A tyrosine, with a tryptophan just before it, ends the chain of our target, the sulfurtransferase complex subunit TusB from Motiliproteus. Here a 93-residue minibinder is modelled against it. Every structure and outcome below is computed, so each statement about binding is a prediction and not a measurement.

The target: MVLHTVNSSPTQSRCLEDCLQLIRPPAVLLLIEDGVYGATTAHQALLDQLPDEISCTVLQPDVDARGLRPLLSERFDLVDDNGFVELTMKCDRVQSWY

The starting binder: GKGKSVTFDPKVKNKKGRSFKDEMEEVFKKFEKFDKNKNDEGADELIELIKKLIAELREDAKKAKDPEERRQFKEMIRVFERLLRRVRREFRQ

This is the structural model for those sequences.
């Protein structure tokens, strides 16, 4: 299982778009830092490209720091920093997009 | 723009024979304790542990001859630096 992390917004870089073209099950997508903007409904067209089998997560402290809770797509589950650490330990590989 | 990615294997061992996974498990236990109790002593212990791990990884990155190995250590550092910033922000208030 591969953990994919994305730390830049869709307006800052193509990282999320490129990740979505390469991500394959079994995998987890985790949006962190400015990448959390990609979990908002403003970017739903990119999110529609995701295979249903991919677990989509977004880092809660980064969402809260940006005030994005009411804007999040239902596709994403919030995880805290413990969840981030746990995902990193459980996955066989981490692929960081930045 | 940058659409590139860097990968690392959490099971890669540092020069002391401990993996990133082992170090993360130690951090995870202290972080869980910090979240439950939110006390100054727990925060200080967590800050000290993370700072020590970052310093060790920076030395390992300097010694690494393989660019891929060096890159893996740098990614591990980024994860720990992120956790350190969060703990400091909450403690320093």
């Amino acid at each position: 299982m591969v953990l994919h992390t994305v730390n830049s917004s869709p307006t800052q870089s193509r990282c999320l778009e490129d990740c979505l073209q390469l991500i394959r099950p079994p995998a987890v997508l985790l949006l962190i830092e400015d990448g959390v903007y990609g979990a908002t409904t403003a970017h739903q067209a990119l999110l529609d490209q995701l295979p249903d089998e991919i677990s989509c997560t977004v880092l809660q402290p980064d969402v809260d720091a940006r005030g994005l809770r009411p804007l999040l797509s239902e596709r994403f589950d919030l995880v805290d920093d413990n969840g981030f650490v746990e995902l990193t330990m459980k996955c066989d590989r981490v692929q960081s997009w930045y | 723009g940058k659409g590139k990615s860097v990968t690392f294997d959490p099971k890669v061992k540092n020069k002391k024979g401990r993996s990133f996974k082992d170090e993360m498990e130690e951090v995870f236990k202290k972080f869980e304790k910090f979240d439950k109790n939110k006390n100054d002593e727990g925060a200080d212990e967590l800050i000290e542990l993370i700072k020590k791990l970052i310093a060790e990884l920076r030395e390992d990155a300097k010694k690494a001859k393989d660019p891929e190995e060096r890159r893996q250590f740098k990614e591990m550092i980024r994860v720990f630096e992120r956790l350190l910033r969060r703990v400091r922000r909450e403690f320093r208030q």

In each round a script makes substitutions in the parent, the best binder so far. The parent changes only when a variant beats it.

Round 1. Do Glu25→Leu and Asp35→Tyr tighten or loosen predicted binding?

Result: Seemingly neither. Both remove negative charge from the binder's first helix, but neither the starting design nor this variant finds a reliable position on the target.

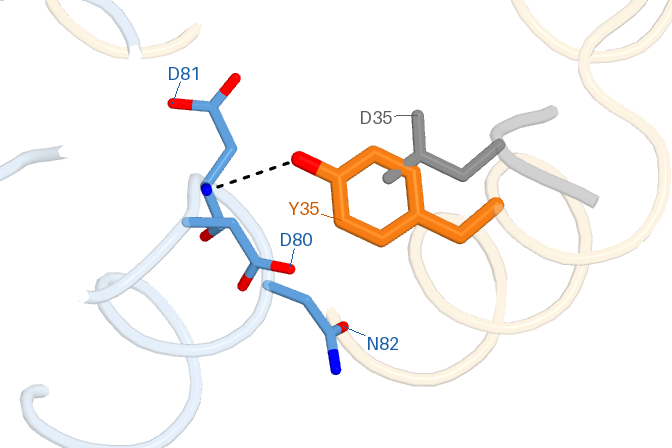
Asp35→Tyr near target Asp80, Asp81 and Asn82, with the old side chain gray, the new one orange and target residues blue. Dashes in these pictures mark polar contacts in a single prediction; a bond that most other predictions lack is treated as absent in the text.

Round 2. Would you keep or drop Ser5→Ala with Phe31→Leu?

Result: Either way, predicted binding hardly shifts, so the parent stays. Trimming side chains in the binder's strand and first helix leaves its placement uncertain.

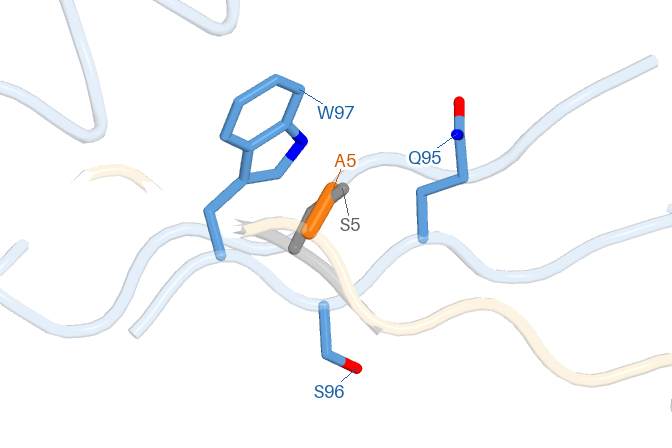
Ser5→Ala beside target Gln95, Ser96 and Trp97.

Round 3. Is Lys2→Leu with Glu25→Gln a downgrade?

Result: No, a lateral move in the model. With these loop and helix charges removed, there is still no dependable interface to interpret.

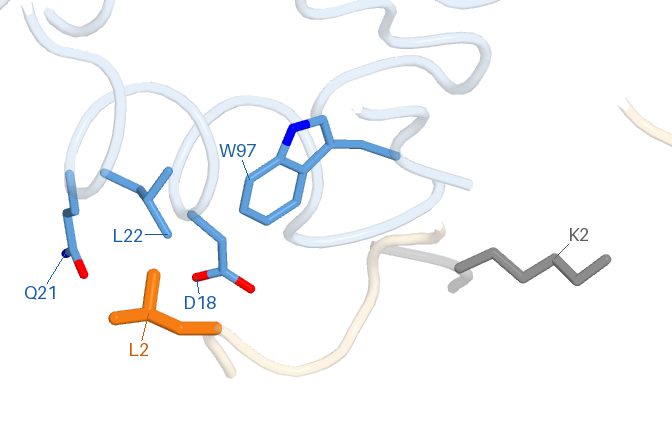
Lys2→Leu near target Asp18, Gln21, Leu22 and Trp97, with the old binder overlaid on the new pose.

Round 4. Do Lys4→His, Phe31→Leu and Val79→Ile gain or lose affinity?

Result: They gain a great deal of predicted affinity, and become the parent. The binder now settles into place. His4, in the opening loop, forms a backbone hydrogen bond with target Tyr98. Leu31 rests against target Asn82, and Ile79, in the third helix, meets target Phe84, a natural hydrophobic partner. No single substitution can claim the gain; Leu31 brought none alongside Ala5.

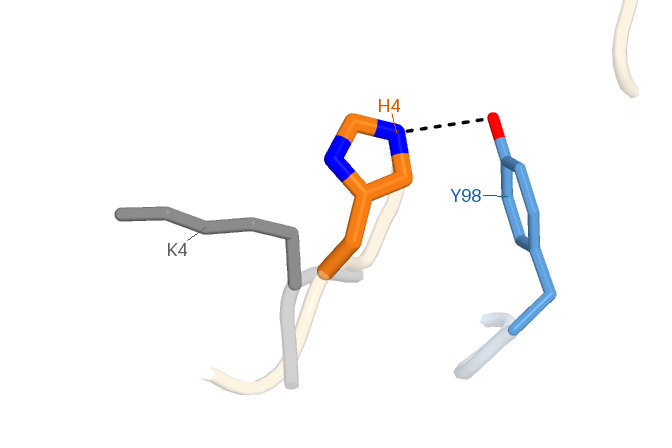
Lys4→His beside target Tyr98.

Round 5. With Pro10→Thr and Asn37→Glu, is binding tightened or loosened?

Result: Much tightened, by the look of the model, and both carry forward. Pro10, in the loop after the binder's strand, lay against target Asp92, Arg93 and Val94. Thr10 adds hydrogen bonds to the backbone of target Cys91 and Asp92, plausibly because threonine has the hydroxyl and backbone NH that proline lacks. Helix position 37 stays off the target, though its contribution is untested.

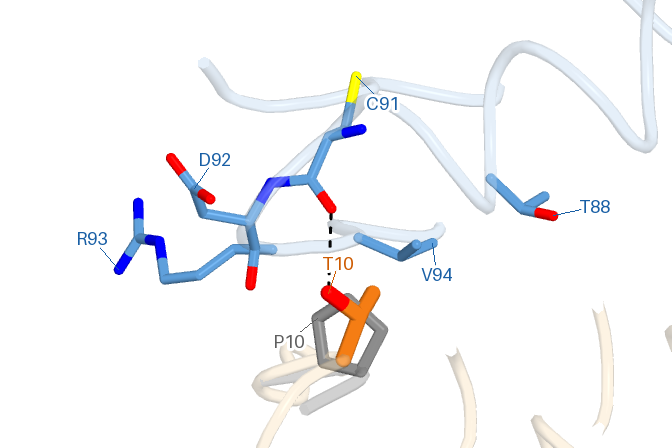
Pro10→Thr with target Thr88, Cys91, Asp92, Arg93 and Val94.

Round 6. Should we keep Thr10→Asn with Glu25→Asn?

Result: Drop them; predicted binding suffers badly. Asn10 still hydrogen-bonds to the target's backbone but gives up contact with its Arg93. Asn25 touches target Met89 as glutamate did, while binder Met24 loses that contact. These modest changes don't fully explain the fall.

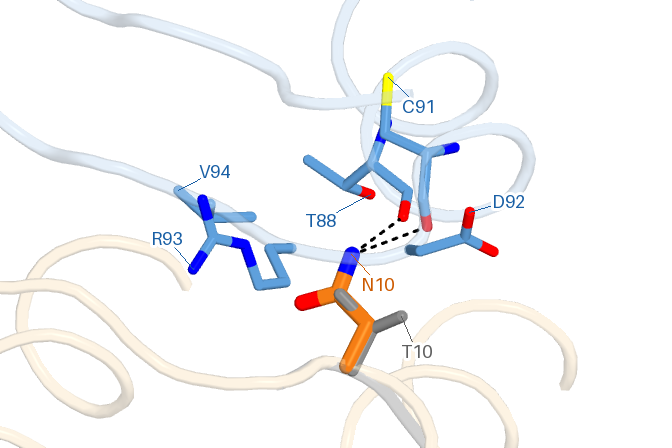
Thr10→Asn with target Thr88, Cys91, Asp92, Arg93 and Val94.

Round 7. Does Gly3→Arg with Glu25→Arg count as a downgrade?

Result: No, it is predicted to be about level, and the parent stands. Loop position 3 only grazes the target before and after. Arg25 has less contact with target Met89 than glutamate had, suggesting that neither charge matters much here.

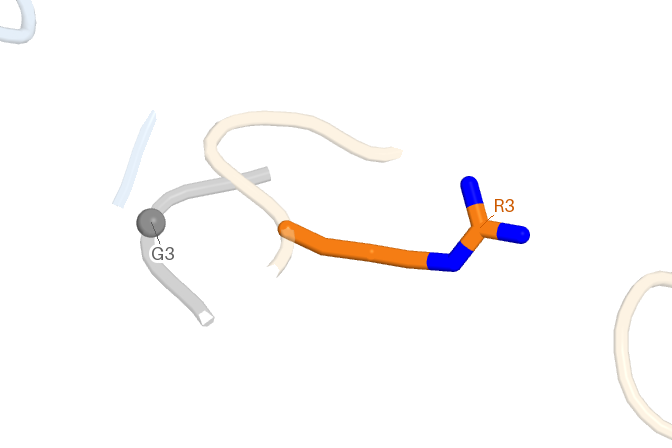
Gly3→Arg, with the old binder overlaid on the new pose and no target residue close enough to draw.

Round 8. Is affinity gained or lost with Phe20→Trp and Arg86→Phe?

Result: Lost, heavily, in the prediction. Arg86, in the third helix, formed salt bridges with target Asp62 and Asp81. Phenylalanine still touches Asp81 but cannot complement its charge, a likely cost. In the first helix, Trp20 loses the faint contact Phe20 had with target Thr88.

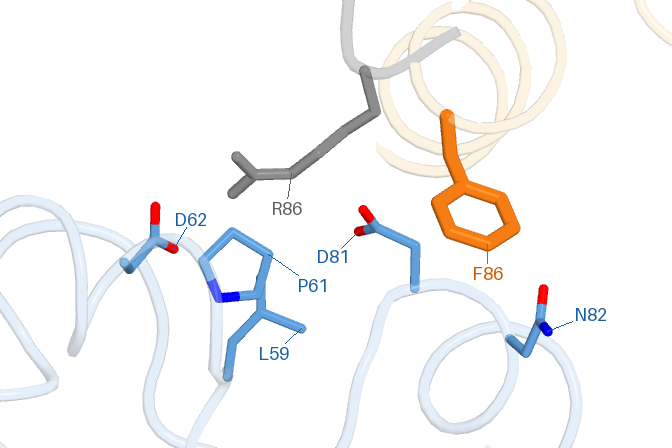
Arg86→Phe with target Leu59, Pro61, Asp62, Asp81 and Asn82.

Round 9. Do Val6→Gln and Phe8→Asn tighten or loosen the grip?

Result: The model loosens it greatly. Val6 and Phe8, in the binder's strand, made backbone hydrogen bonds with target Ser96 and Val94, their side chains lying against its Tyr98 and Val94. The polar replacements lose all of this, and the binder shifts. Hydrophobic side chains probably help hold the two strands paired.

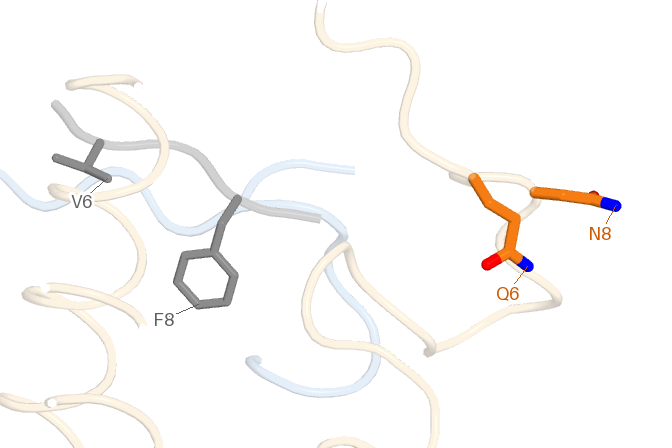
Val6→Gln and Phe8→Asn, with the old binder overlaid on the new pose and no target residue close enough to draw.

Round 10. Would you keep Asp35→Leu with Glu75→Trp?

Result: Drop them; predicted binding suffers. Leu35 cannot make aspartate's hydrogen bond to target Asn82. Trp75, in the third helix, keeps glutamate's bond to target Ser96 and also reaches its Thr5, Phe84 and Val94, but binder Arg86 loses its salt bridge to target Asp81. The added contact apparently doesn't repay the polar losses.

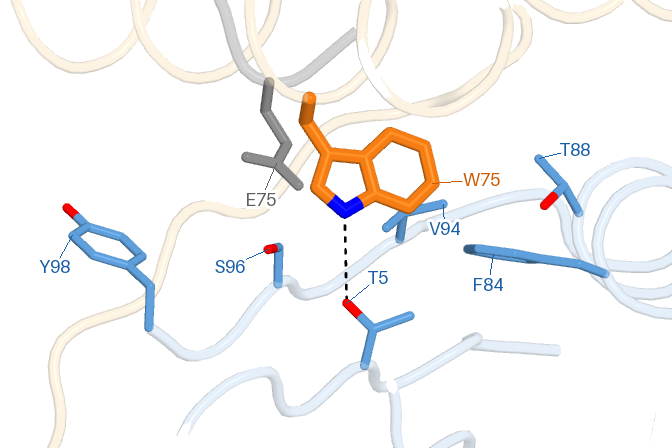
Glu75→Trp among target Thr5, Phe84, Thr88, Val94, Ser96 and Tyr98.

Round 11. Should Phe28→Ser with Glu32→Lys be considered a downgrade?

Result: No, a predicted upgrade, and the new parent. In the first helix, Phe28 covered target Val85, Glu86 and Met89, whereas Ser28 touches only Met89. Glu32 had no lasting partner, but Lys32 forms a salt bridge with target Glu86. The charge reversal suits that acidic neighbour, and the smaller serine may give it room.

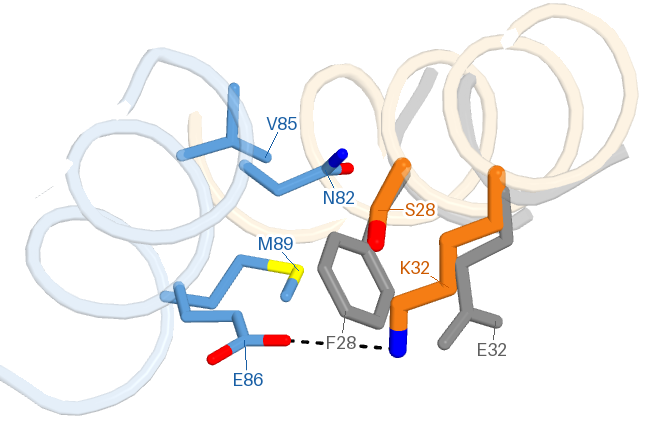
Phe28→Ser and Glu32→Lys facing target Asn82, Val85, Glu86 and Met89.

Round 12. Do Lys21→Ser and Asp35→Glu gain or lose affinity?

Result: Neither; predicted affinity is about the same, and the parent stays. In the first helix, Ser21 trades lysine's contact with target Met89 for a hydrogen bond to its backbone. Glu35 preserves the hydrogen bond to target Asn82, so either acid seems to serve.

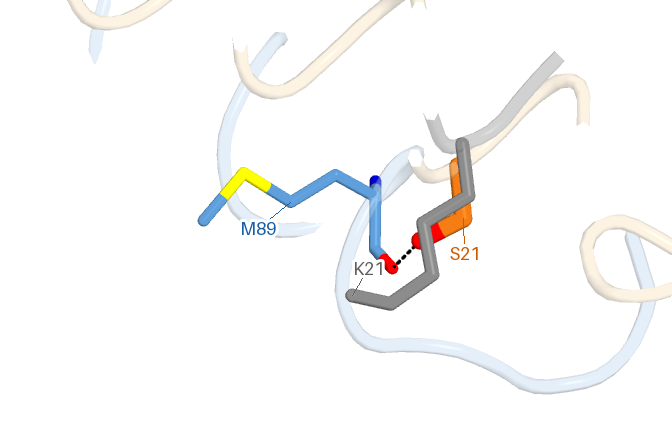
Lys21→Ser beside target Met89.

Round 13. With Thr10→Asp, Ile79→Gly and Arg86→His, is binding tighter or looser?

Result: Far looser, the model suggests, with no reliable placement left. Aspartate puts negative charge near target Asp92, glycine removes the side chain that met target Phe84, and histidine is a poor stand-in for arginine at target Asp81. Any of these could be responsible.

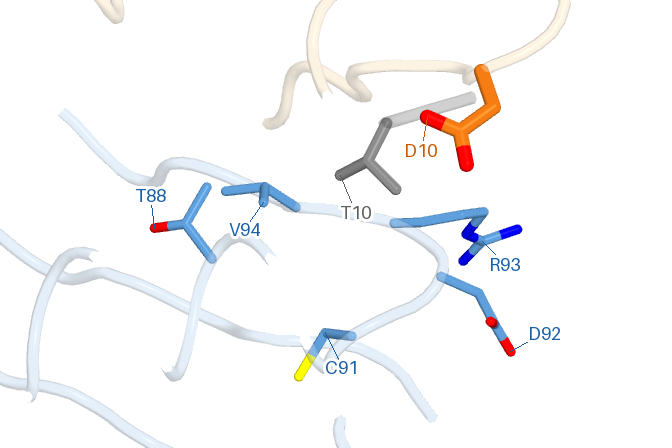
Thr10→Asp with target Thr88, Cys91, Asp92, Arg93 and Val94.

Round 14. Keep or drop Glu25→Ile with Phe73→Tyr?

Result: Keep them; predicted binding improves, giving a new parent. Ile25 touches target Met89 as glutamate did, and may be the better match for that greasy side chain. Position 73, in the third helix, stays off the target but could act indirectly. Binder Lys21 also gains a hydrogen bond to the backbone of target Met89.

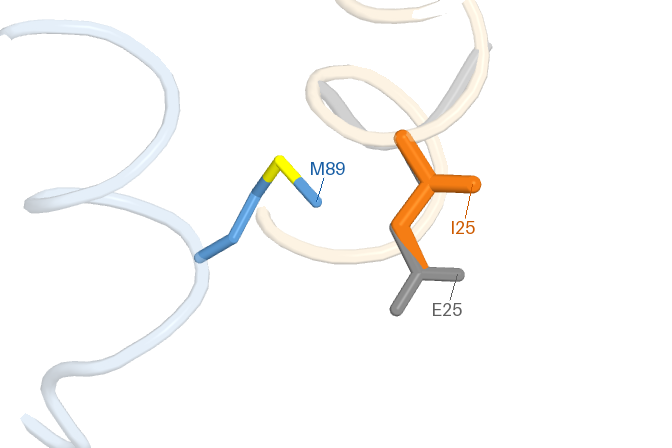
Glu25→Ile beside target Met89.

Round 15. Is Met24→Phe with Arg85→Lys a step down?

Result: Yes, a large predicted downgrade. Met24, in the first helix, lay against target Val85 and Thr88; the rigid phenylalanine meets Thr88 and Met89 instead. In the third helix, Lys85 loses arginine's salt bridge to target Glu33, perhaps for lack of reach.

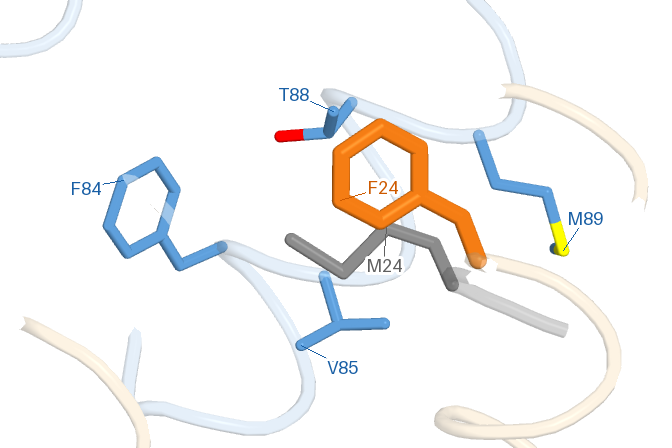
Met24→Phe facing target Phe84, Val85, Thr88 and Met89.

Round 16. Do Met24→Lys and Lys32→Leu gain or lose affinity?

Result: Predicted affinity falls sharply, and the binder's placement becomes uncertain. Lys24 brings charge to the spot where methionine met target Val85 and Thr88, while Leu32 cannot form the salt bridge to target Glu86. Both look like chemical mismatches.

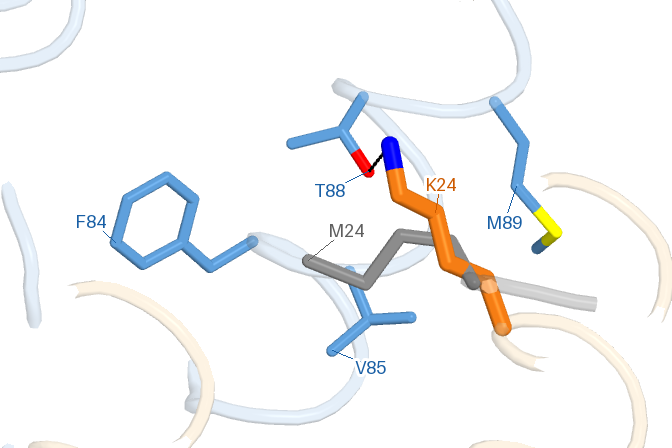
Met24→Lys facing target Phe84, Val85, Thr88 and Met89.

Round 17. Do Gly3→Arg and Leu31→Gln tighten or loosen binding?

Result: They loosen it, going by the model. Arg3 loses the backbone hydrogen bond that Gly3 makes to target Asp18 in this parent. Gln31 gains a hydrogen bond to target Asn82 but gives up leucine's contact with its Asp81. Arg3 was tolerated earlier, which hints at Gln31, although the parent has since changed.

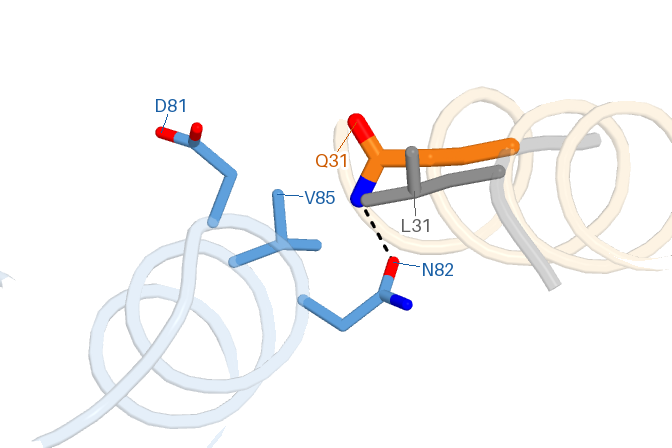
Leu31→Gln with target Asp81, Asn82 and Val85.

Round 18. Would you keep Lys2→Asn, Asn39→Thr and Ala43→Gly?

Result: Drop them; predicted binding suffers. Lys2 only brushed target Asp18, but with Asn2 that contact goes, as does the bond from neighbouring Gly3. Loop position 39 and second-helix position 43 are off the target, though glycine might destabilize that helix.

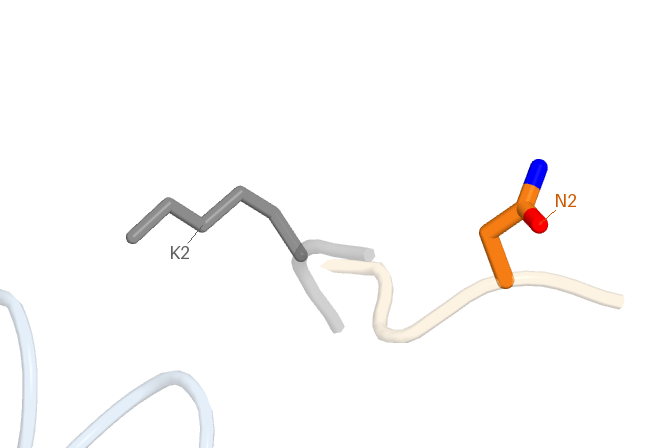
Lys2→Asn, with the old binder overlaid on the new pose and no target residue close enough to draw.

The best design overall comes from round 14 and includes the substitutions of rounds 4, 5 and 11. It has a confidently modelled interface and far better predicted binding than the start.

Its sequence: GKGHSVTFDTKVKNKKGRSFKDEMIEVSKKLKKFDKEKNDEGADELIELIKKLIAELREDAKKAKDPEERRQYKEMIRIFERLLRRVRREFRQ

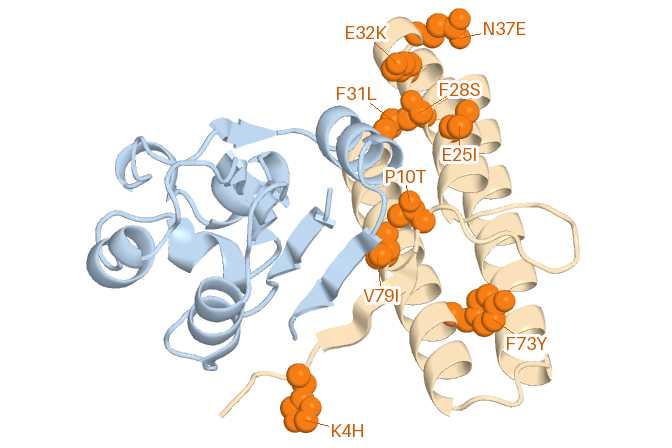
The final complex, with the target pale blue, the binder pale orange and side chains that differ from the start as orange spheres.

So what does TusB want? The predictions favor a binder strand paired with the target's Val94 to Tyr98 stretch, with hydrophobic side chains at binder positions 6 and 8 and threonine at 10 bonding to the backbone beyond.

Against the target's helix, they favor nonpolar binder residues: Met24 at Val85 and Thr88, Ile25 at Met89, Leu31 at Asp81 and Asn82, and Ile79 at Phe84. A small serine suffices at 28. Around these, the binder's Lys32, Arg85 and Arg86 answer the target's Glu86, Glu33 and Asp81, while an acid at binder position 35 hydrogen-bonds to target Asn82.

The predictions argue against polar residues at 6 and 8, a ring or charge at 24, and giving up those salt bridges. Since substitutions always came in groups, each preference remains an inference.